# Shaping a minibinder against a DUF4258 domain

A leucine flanked by acidic residues is the most distinctive feature of this site. It sits in a long loop of the target, a DUF4258 domain-containing protein from Planctomycetota, beside a largely nonpolar patch that extends onto neighbouring strands. The structures and binding outcomes described here are all predictions, with no measurement behind them.

Target sequence: MEPLEPVVIWDLDDEPEGNASHIAEHGITKDEVWDVVSNPDNTDVASYSSGRPATFGWTQTGKHIIVVWESVADDPRTIYPVTAYETPPPSKKKTSRRRRK

Starting binder, 80 residues: SERAYVAEYNKNIFRLRADPEEQKKIIRVYEKFKAQGIRLARMTLFKLRDFIEESGEELTDNEIIALFAYAFYIYYKARQ

Predicted structure:
């Protein structure tokens, strides 16, 4: 079976400099990261922060988040989530809100 | 259990990333540093990469992932 989804690398949960503890401090769980990075409908941004790719998406818990990650191996695609946090949902196209008078 | 799941997850990564000869290499590297009192499972992935680079061991990116996964597998297996 070919995996369509990334392999996600997590540091030890209680490692204070690790990605798991850092992301947990933002109130984001590993499952919420998985919801976003495993969904093929989500679009990656190739160079978001410090040249790192990022993926925006909805968690199954109803949060809109960004996951900033690094590719650390291929075949299968293997990523290391560097950080993740809640972001405002994408707005509908902002065409004329201030024109209402 | 959560520990058994994490151990199995990392064992599978190790076997995916390393063929039998590479597995022997990774285990040798793990045991070398364990014998020196270095706790590889307590490092972040990128600290492990930097450590291995400074150590002079020649590991590919895939072998670094395999070593990381092996260290976690042993860590969680030991805490059953």
């Amino acid at each position: 079976m070919e995996p369509l989804e990334p392999v996600v690398i997590w540091d030890l949960d209680d490692e204070p400099e690790g990605n798991a503890s850092h992301i947990a401090e933002h109130g984001i769980t590993k499952d919420e990261v998985w919801d976003v990075v495993s969904n093929p409908d989500n679009t990656d941004v190739a160079s978001y922060s410090s040249g790192r790719p990022a993926t925006f998406g909805w968690t199954q818990t109803g949060k809109h988040i960004i996951v900033v990650w690094e590719s650390v191996a291929d075949d299968p695609r293997t990523i290391y989530p560097v950080t993740a946090y809640e972001t405002p949902p994408p707005s509908k196209k902002k065409t004329s809100r201030r024109r209402r008078k | 259990s959560e520990r058994a799941y994490v151990a199995e997850y990392n064992k599978n990564i190790f076997r995916l990333r390393a063929d039998p000869e590479e597995q022997k290499k990774i285990i040798r590297v793990y045991e070398k540093f364990k014998a020196q009192g270095i706790r590889l499972a307590r490092m972040t992935l990128f600290k492990l990469r930097d450590f291995i680079e400074e150590s002079g061991e020649e590991l590919t990116d895939n072998e670094i992932i395999a070593l990381f996964a092996y260290a976690f597998y042993i860590y969680y297996k030991a805490r059953q």

The leucine is target Leu12, and its acidic neighbours are Asp11, Asp13, Asp14, Glu15 and Glu17. Target Val7, Ile9, Val72, Thr78 and Tyr80 form the patch, with Pro76 on an adjoining turn. The binder meets them with helices 1, 3 and 4 and the loop leading into helix 3. Each trial edits the current lead, the best design so far, and is compared with it.

## The acidic loop and the neighbouring strands

Trial 1 makes p.Thr44Tyr, and predicted affinity falls sharply. Binder Thr44, in the loop before helix 3, nestles against target Asp11 and Glu17. With tyrosine there, the binder cannot be placed reliably. A plausible reading is that a space suited to a small, branched side chain cannot hold an aromatic ring.

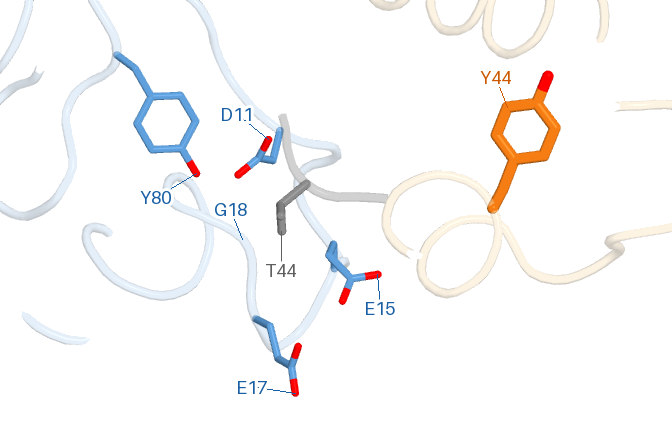
The p.Thr44Tyr variant is laid onto the earlier design's pose, with the old side chain gray, the new one orange and target residues, including Asp11 and Glu17, blue. Throughout, dashed lines are the polar contacts of just the one model drawn; the discussion ignores those that don't recur across predictions.

In trial 2, p.Arg17Tyr + p.Leu45Met is predicted to be tolerated, without gain. On binder helix 1, Tyr17 gives up arginine's hydrogen bonds to the backbone of target Asp74 and Pro76, keeps the one to Thr78, and lies against Val7, Pro76 and Thr78. On helix 3, Met45 retains target Ile9 and Tyr80 but loses Val72. Gains and losses may cancel, and the starting design remains the current lead.

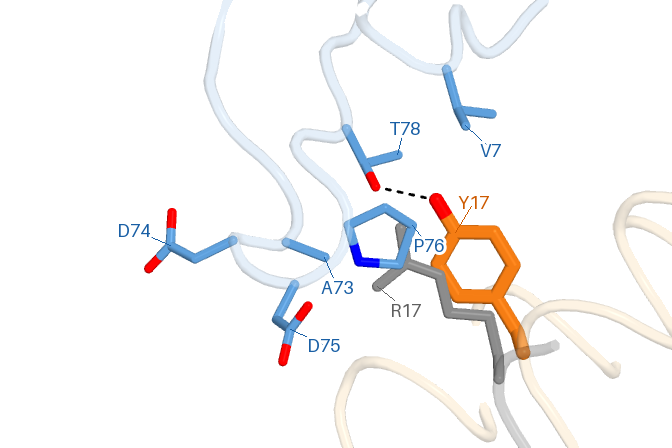
Binder p.Arg17Tyr is shown with target Val7, Asp74, Pro76 and Thr78.

Trial 3, p.Lys47Tyr, is predicted to be severely damaging. Lys47 on binder helix 3 forms a salt bridge with target Glu17, and the variant has no dependable bound arrangement. Tyrosine can donate a hydrogen bond but carries no positive charge, which this acidic stretch probably needs.

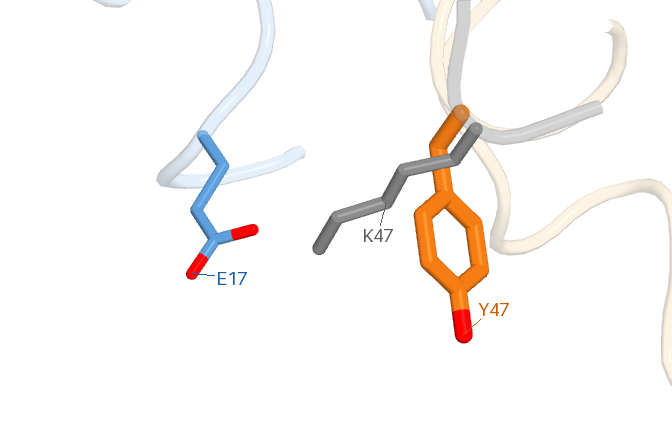
The p.Lys47Tyr variant is laid onto the earlier design's pose beside target Glu17.

With p.Glu2Tyr + p.Leu45Phe in trial 4, the modelled interaction gets stronger. Glu2 on binder helix 1 has no lasting partner, whereas Tyr2 hydrogen-bonds to target Asp13 and Lys30. Binder Phe45 keeps leucine's contacts with target Ile9, Val72 and Tyr80, along with its main-chain hydrogen bond to Asp11. The new polar bonds, fuller coverage of the patch, or both could be responsible. Both edits enter the current lead.

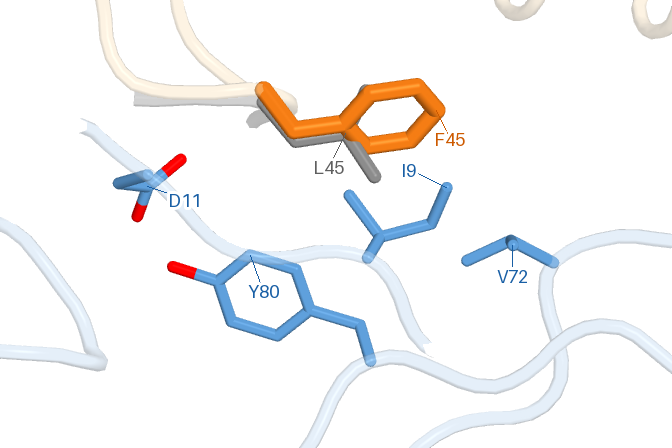
Binder p.Leu45Phe appears among target Ile9, Asp11, Val72 and Tyr80.

## Helix 1 and the charged contacts

Trial 5 combines p.Arg17Val + p.Arg42Lys, and predicted affinity holds level. Binder Val17 loses arginine's hold on target Pro76 and Thr78. In the binder loop, Arg42 leans on target Leu12 and forms salt bridges with Asp14 and Glu15, while Lys42 only grazes Glu15. New contacts elsewhere, including a hydrogen bond from binder Asn62 to the backbone of target Asp75, may compensate. Neither edit is kept.

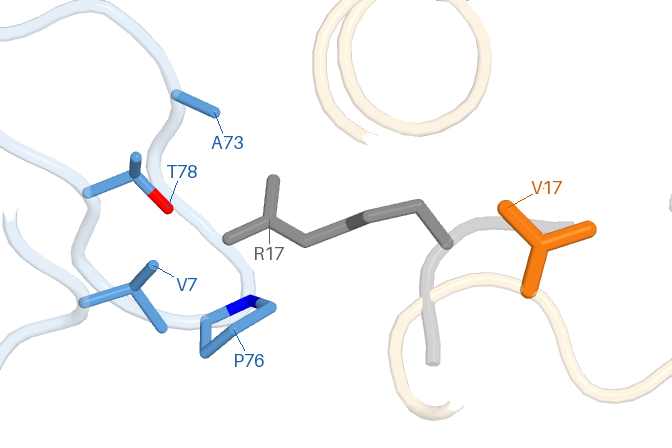
Binder p.Arg17Val is drawn with target Val7, Ala73, Pro76 and Thr78.

The edit in trial 6, p.Leu16Ile, leaves the modelled interaction about as strong as before. Either side chain on binder helix 1 rests against target Pro76. The two are nonpolar isomers, and the proline ring seems indifferent to where they branch. Leu16 stays.

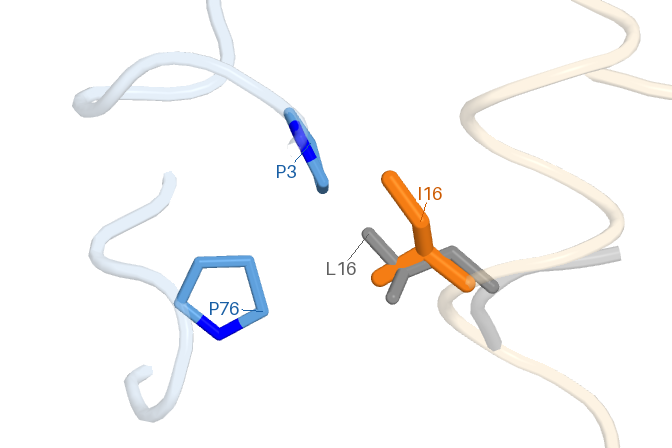
Binder p.Leu16Ile is shown near target Pro3 and Pro76.

Trial 7 introduces p.Tyr9Ile, which is predicted to impair binding. Tyr9 reaches from binder helix 1 to hydrogen-bond with the backbone of target Val8, whereas Ile9 makes no persistent contact. Isoleucine is shorter and has no hydroxyl, which likely accounts for the loss.

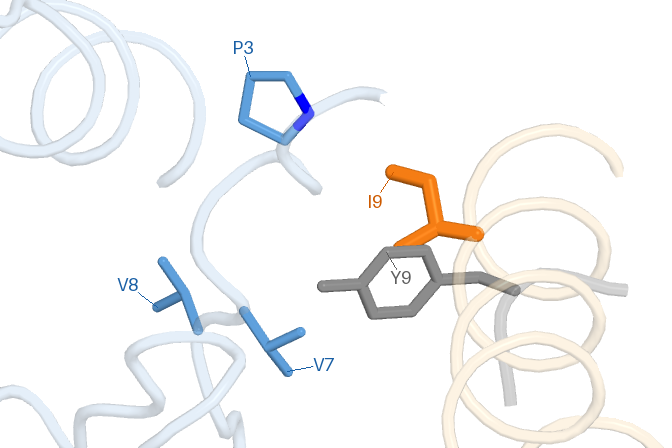
Binder p.Tyr9Ile appears with target Pro3, Val7 and Val8.

In trial 8, p.Lys47Leu underperforms in silico by a wide margin. Leucine cannot replace the salt bridge to target Glu17, and no trustworthy complex emerges. An aliphatic and an aromatic replacement now fare alike, suggesting that the trouble is the missing charge more than the shape of the substitute.

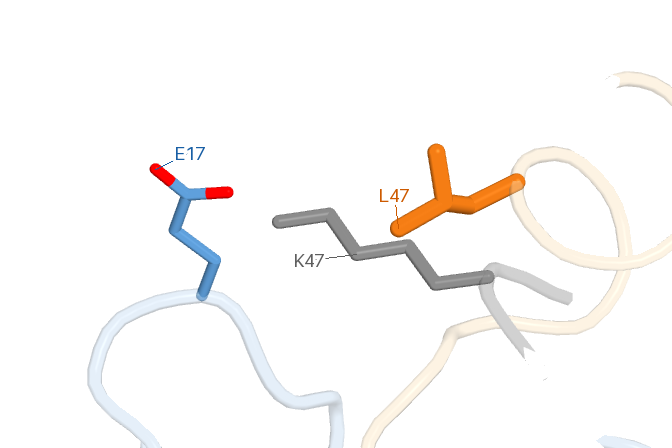
Binder p.Lys47Leu is drawn beside target Glu17.

## Around target Trp10, Asp11 and Leu12

Trial 9 pairs p.Phe45Tyr + p.Phe68His and is predicted to be tolerated, though no better. Binder Tyr45 preserves the contacts of phenylalanine, so the patch apparently has room for a hydroxyl. On helix 4, Phe68 presses against target Ile9 and Trp10, while the smaller, more polar His68 merely brushes these and Asp11. The looser fit brings no evident cost in this pairing, and the current lead is unchanged.

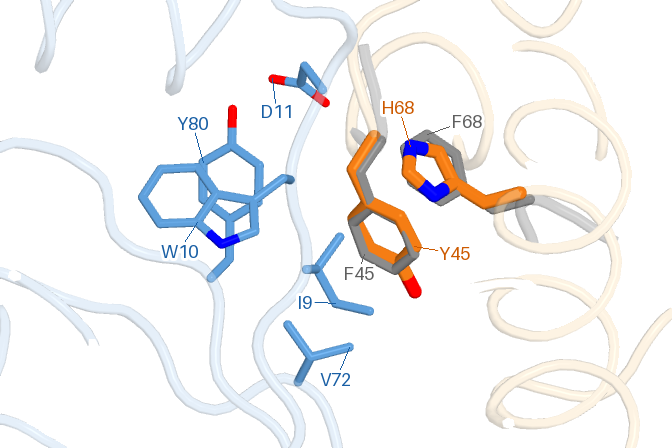
Binder p.Phe45Tyr + p.Phe68His is shown with target Ile9, Trp10, Asp11, Val72 and Tyr80.

After p.Tyr75Asp in trial 10, predicted affinity is essentially unchanged. Tyr75 on binder helix 4 covers target Leu12, which aspartate scarcely reaches. Binder Tyr76 also parts from that leucine, and Tyr2 loses its hydrogen bond to target Asp13. The contacts do not explain why these losses, with an added acid near an acidic loop, cost so little. The edit is not retained.

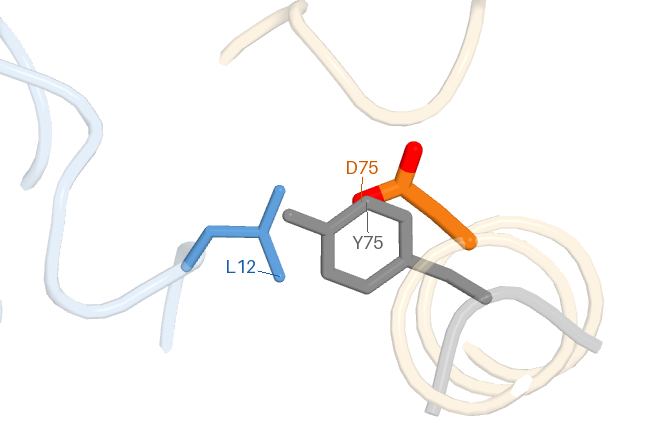
Binder p.Tyr75Asp appears next to target Leu12.

Trial 11 makes p.Thr44Asn, and the modelled interaction gets weaker. Binder Asn44 still meets target Asp11 but lacks threonine's contact with Glu17. Since both a large ring and a modest amide do worse here, threonine's compact, branched shape probably matters more than polarity alone.

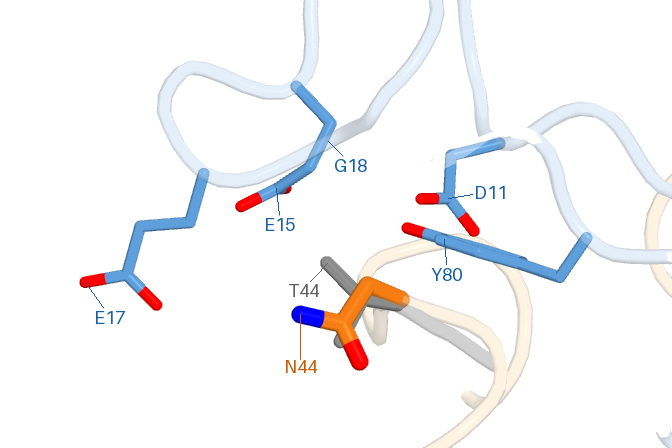
Binder p.Thr44Asn is drawn with target Asp11, Glu15 and Glu17.

With p.Phe72Asn in trial 12, predicted affinity rises sharply. Phe72 on binder helix 4 lies against target Asp11 and Leu12. Asn72 keeps the leucine contact and adds a hydrogen bond to the backbone of target Trp10. Nearby, binder Tyr75 gains a hydrogen bond to target Asp14, and Arg42 gains one to that residue's backbone. Loops often expose main-chain polar groups, and an amide can satisfy them where a phenyl ring cannot, which is a likely source of the benefit. Asn72 joins the current lead.

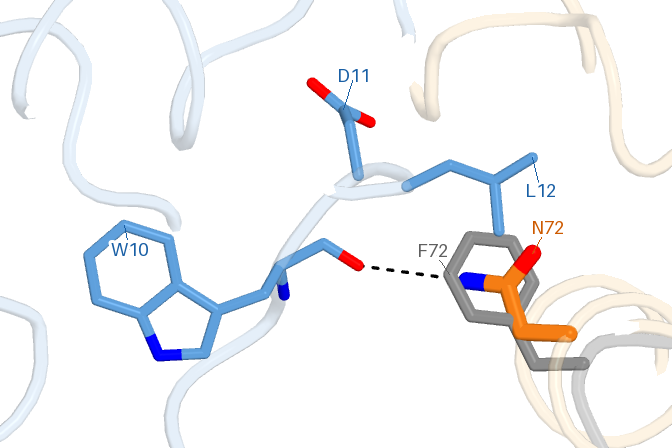
Binder p.Phe72Asn is shown with target Trp10, Asp11 and Leu12.

## The strand surface and the Pro76 turn

Trial 13, p.Tyr2His + p.Ile65Phe, is predicted to impair binding greatly. Binder His2 keeps the hydrogen bond to target Asp13 but loses the one to Lys30. On helix 4, Ile65 sits against target Val72, whereas Phe65 meets Val7, Ile9 and Thr78 instead, and binder Phe46 also loses target Val72. The ring may disturb the fit over the strands, but this trial cannot separate the two edits.

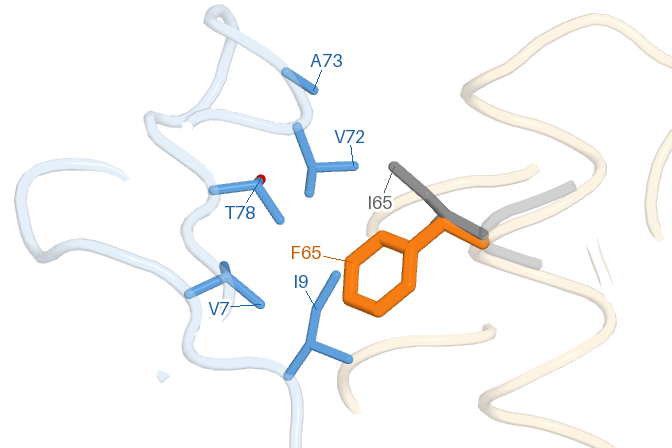
Binder p.Ile65Phe appears among target Val7, Ile9, Val72 and Thr78.

In trial 14, p.Arg17His is predicted to be advantageous. Binder His17 trades arginine's hydrogen bonds to the backbone of target Asp74 and Pro76 for close contact across Val7, Pro76 and Thr78, still hydrogen-bonding to Thr78. Binder Asn62 now bonds to the backbone of target Asp75, and Ile65 reaches target Thr78. A compact ring may seat well at this turn. However, Tyr17 makes the same contacts in trial 2 without a gain, so the difference could lie in ring size or in the accompanying edits. His17 is carried forward.

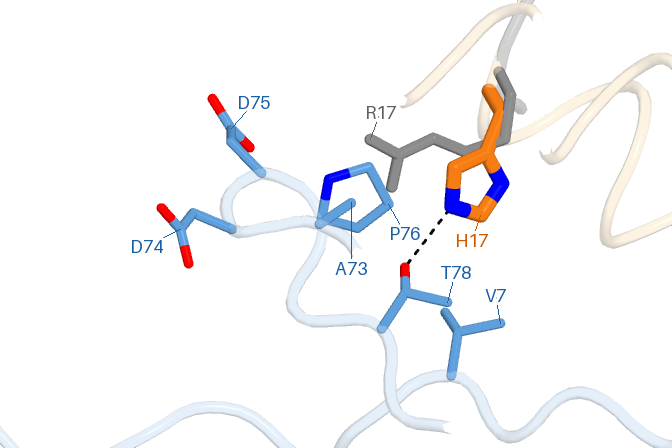
Binder p.Arg17His is drawn with target Val7, Asp74, Asp75, Pro76 and Thr78.

Trial 15 brings p.Phe45Tyr + p.Tyr75Arg, which roughly matches the current lead in silico. Binder Tyr45 again reproduces the contacts of phenylalanine. Binder Arg75 stays against target Leu12 and replaces a hydrogen bond to Asp14 with a salt bridge. Meanwhile, binder Arg42 loses target Leu12 and its salt bridge to Glu15, so one charge pair may simply substitute for another. Neither edit is adopted.

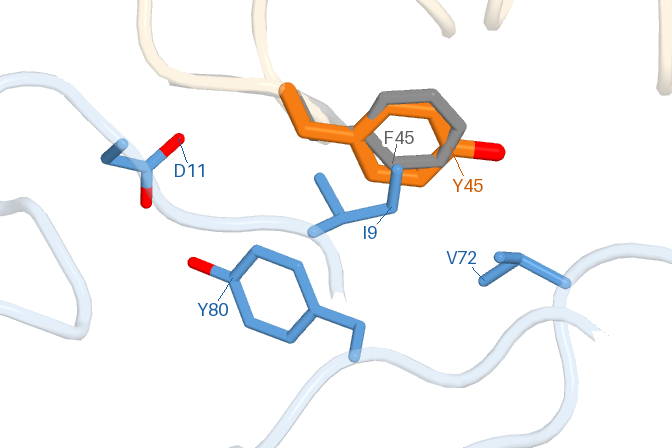
Binder p.Phe45Tyr is shown with target Ile9, Asp11, Val72 and Tyr80.

With p.Ile65Tyr in trial 16, the modelled interaction gets much weaker. Like phenylalanine, binder Tyr65 leaves target Val72 and lies against Val7, Ile9 and Thr78. Helix 1 loses contacts too: Tyr9 with target Trp10, Ile13 with target Ile9, and the His17 hydrogen bond to target Thr78. This edit stands alone, strengthening the inference that a ring at position 65 crowds the surface that helices 1 and 4 share.

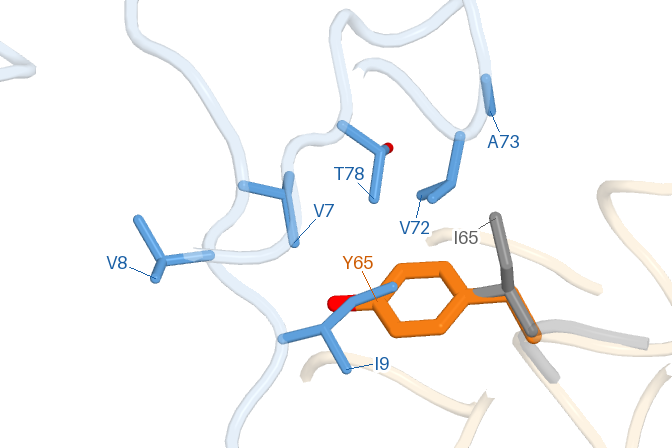
Binder p.Ile65Tyr appears with target Val7, Ile9, Val72 and Thr78.

Trial 17 makes p.Phe46Arg, and predicted affinity hardly moves. Phe46 on binder helix 3 spans target Glu70, Val72 and Tyr80. Arginine retains only Tyr80 and approaches the like charge of target Arg52. A new salt bridge between binder Arg49 and target Glu70 may offset these drawbacks. Phe46 remains.

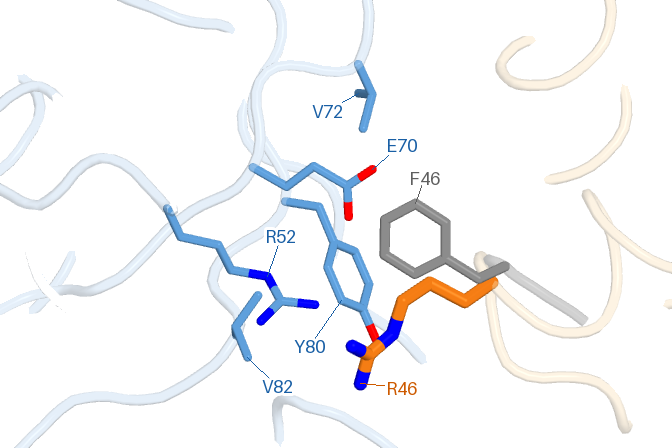
Binder p.Phe46Arg is drawn with target Arg52, Glu70, Val72 and Tyr80.

In trial 18, p.Glu53Leu + p.Ile65Val is predicted to be tolerated, with no advantage. Position 53 on binder helix 3 has no stable target contact in either form. Binder Val65 keeps target Thr78 but loses Val72, while binder Asp61 gains contact with target Ala73 and Asn62 bonds to the backbone of target Asp74. Position 65 seems to accept a smaller side chain far more readily than a larger one. The current lead stands.

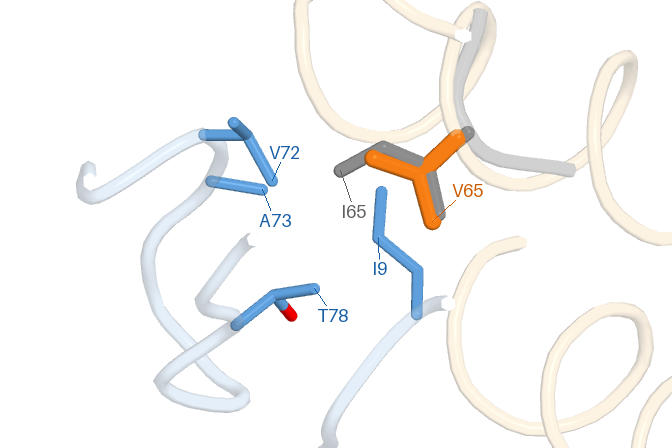
Binder p.Ile65Val is shown among target Ile9, Val72, Ala73 and Thr78.

## The interface as a whole

The best design of the series is that of trial 14, carrying p.Glu2Tyr + p.Arg17His + p.Leu45Phe + p.Phe72Asn. It far outperforms the starting design in silico, and its interface is modelled with confidence.

Final sequence: SYRAYVAEYNKNIFRLHADPEEQKKIIRVYEKFKAQGIRLARMTFFKLRDFIEESGEELTDNEIIALFAYANYIYYKARQ

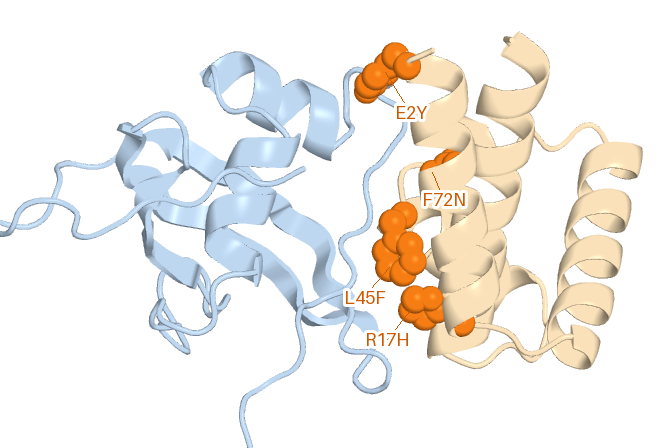
The whole final complex is shown with the target pale blue, the binder pale orange and the side chains that differ from the start as orange spheres.

Along the target's long loop, the predictions favor precisely placed polar groups on the binder: a positive Lys47 opposite target Glu17, a compact Thr44 against Asp11 and Glu17, and Asn72 and Tyr9 bonding to the backbone of Trp10 and Val8, respectively.

Over the strands and turn, they favor a small ring that can hydrogen-bond, histidine, at binder position 17, and a branched aliphatic side chain at 65. Position 45 suits a sizeable, mostly nonpolar residue against target Ile9, Val72 and Tyr80, although Phe45 shows its predicted benefit only together with Tyr2. Binder positions 16, 42, 46, 53, 68 and 75 accept the replacements tried, several of them only tested in pairs.

The predictions argue against removing the charge at binder position 47, enlarging Thr44, losing the reach and hydroxyl of Tyr9, placing an aromatic ring at 65, or keeping phenylalanine at 72, where an amide can pair with the target's backbone.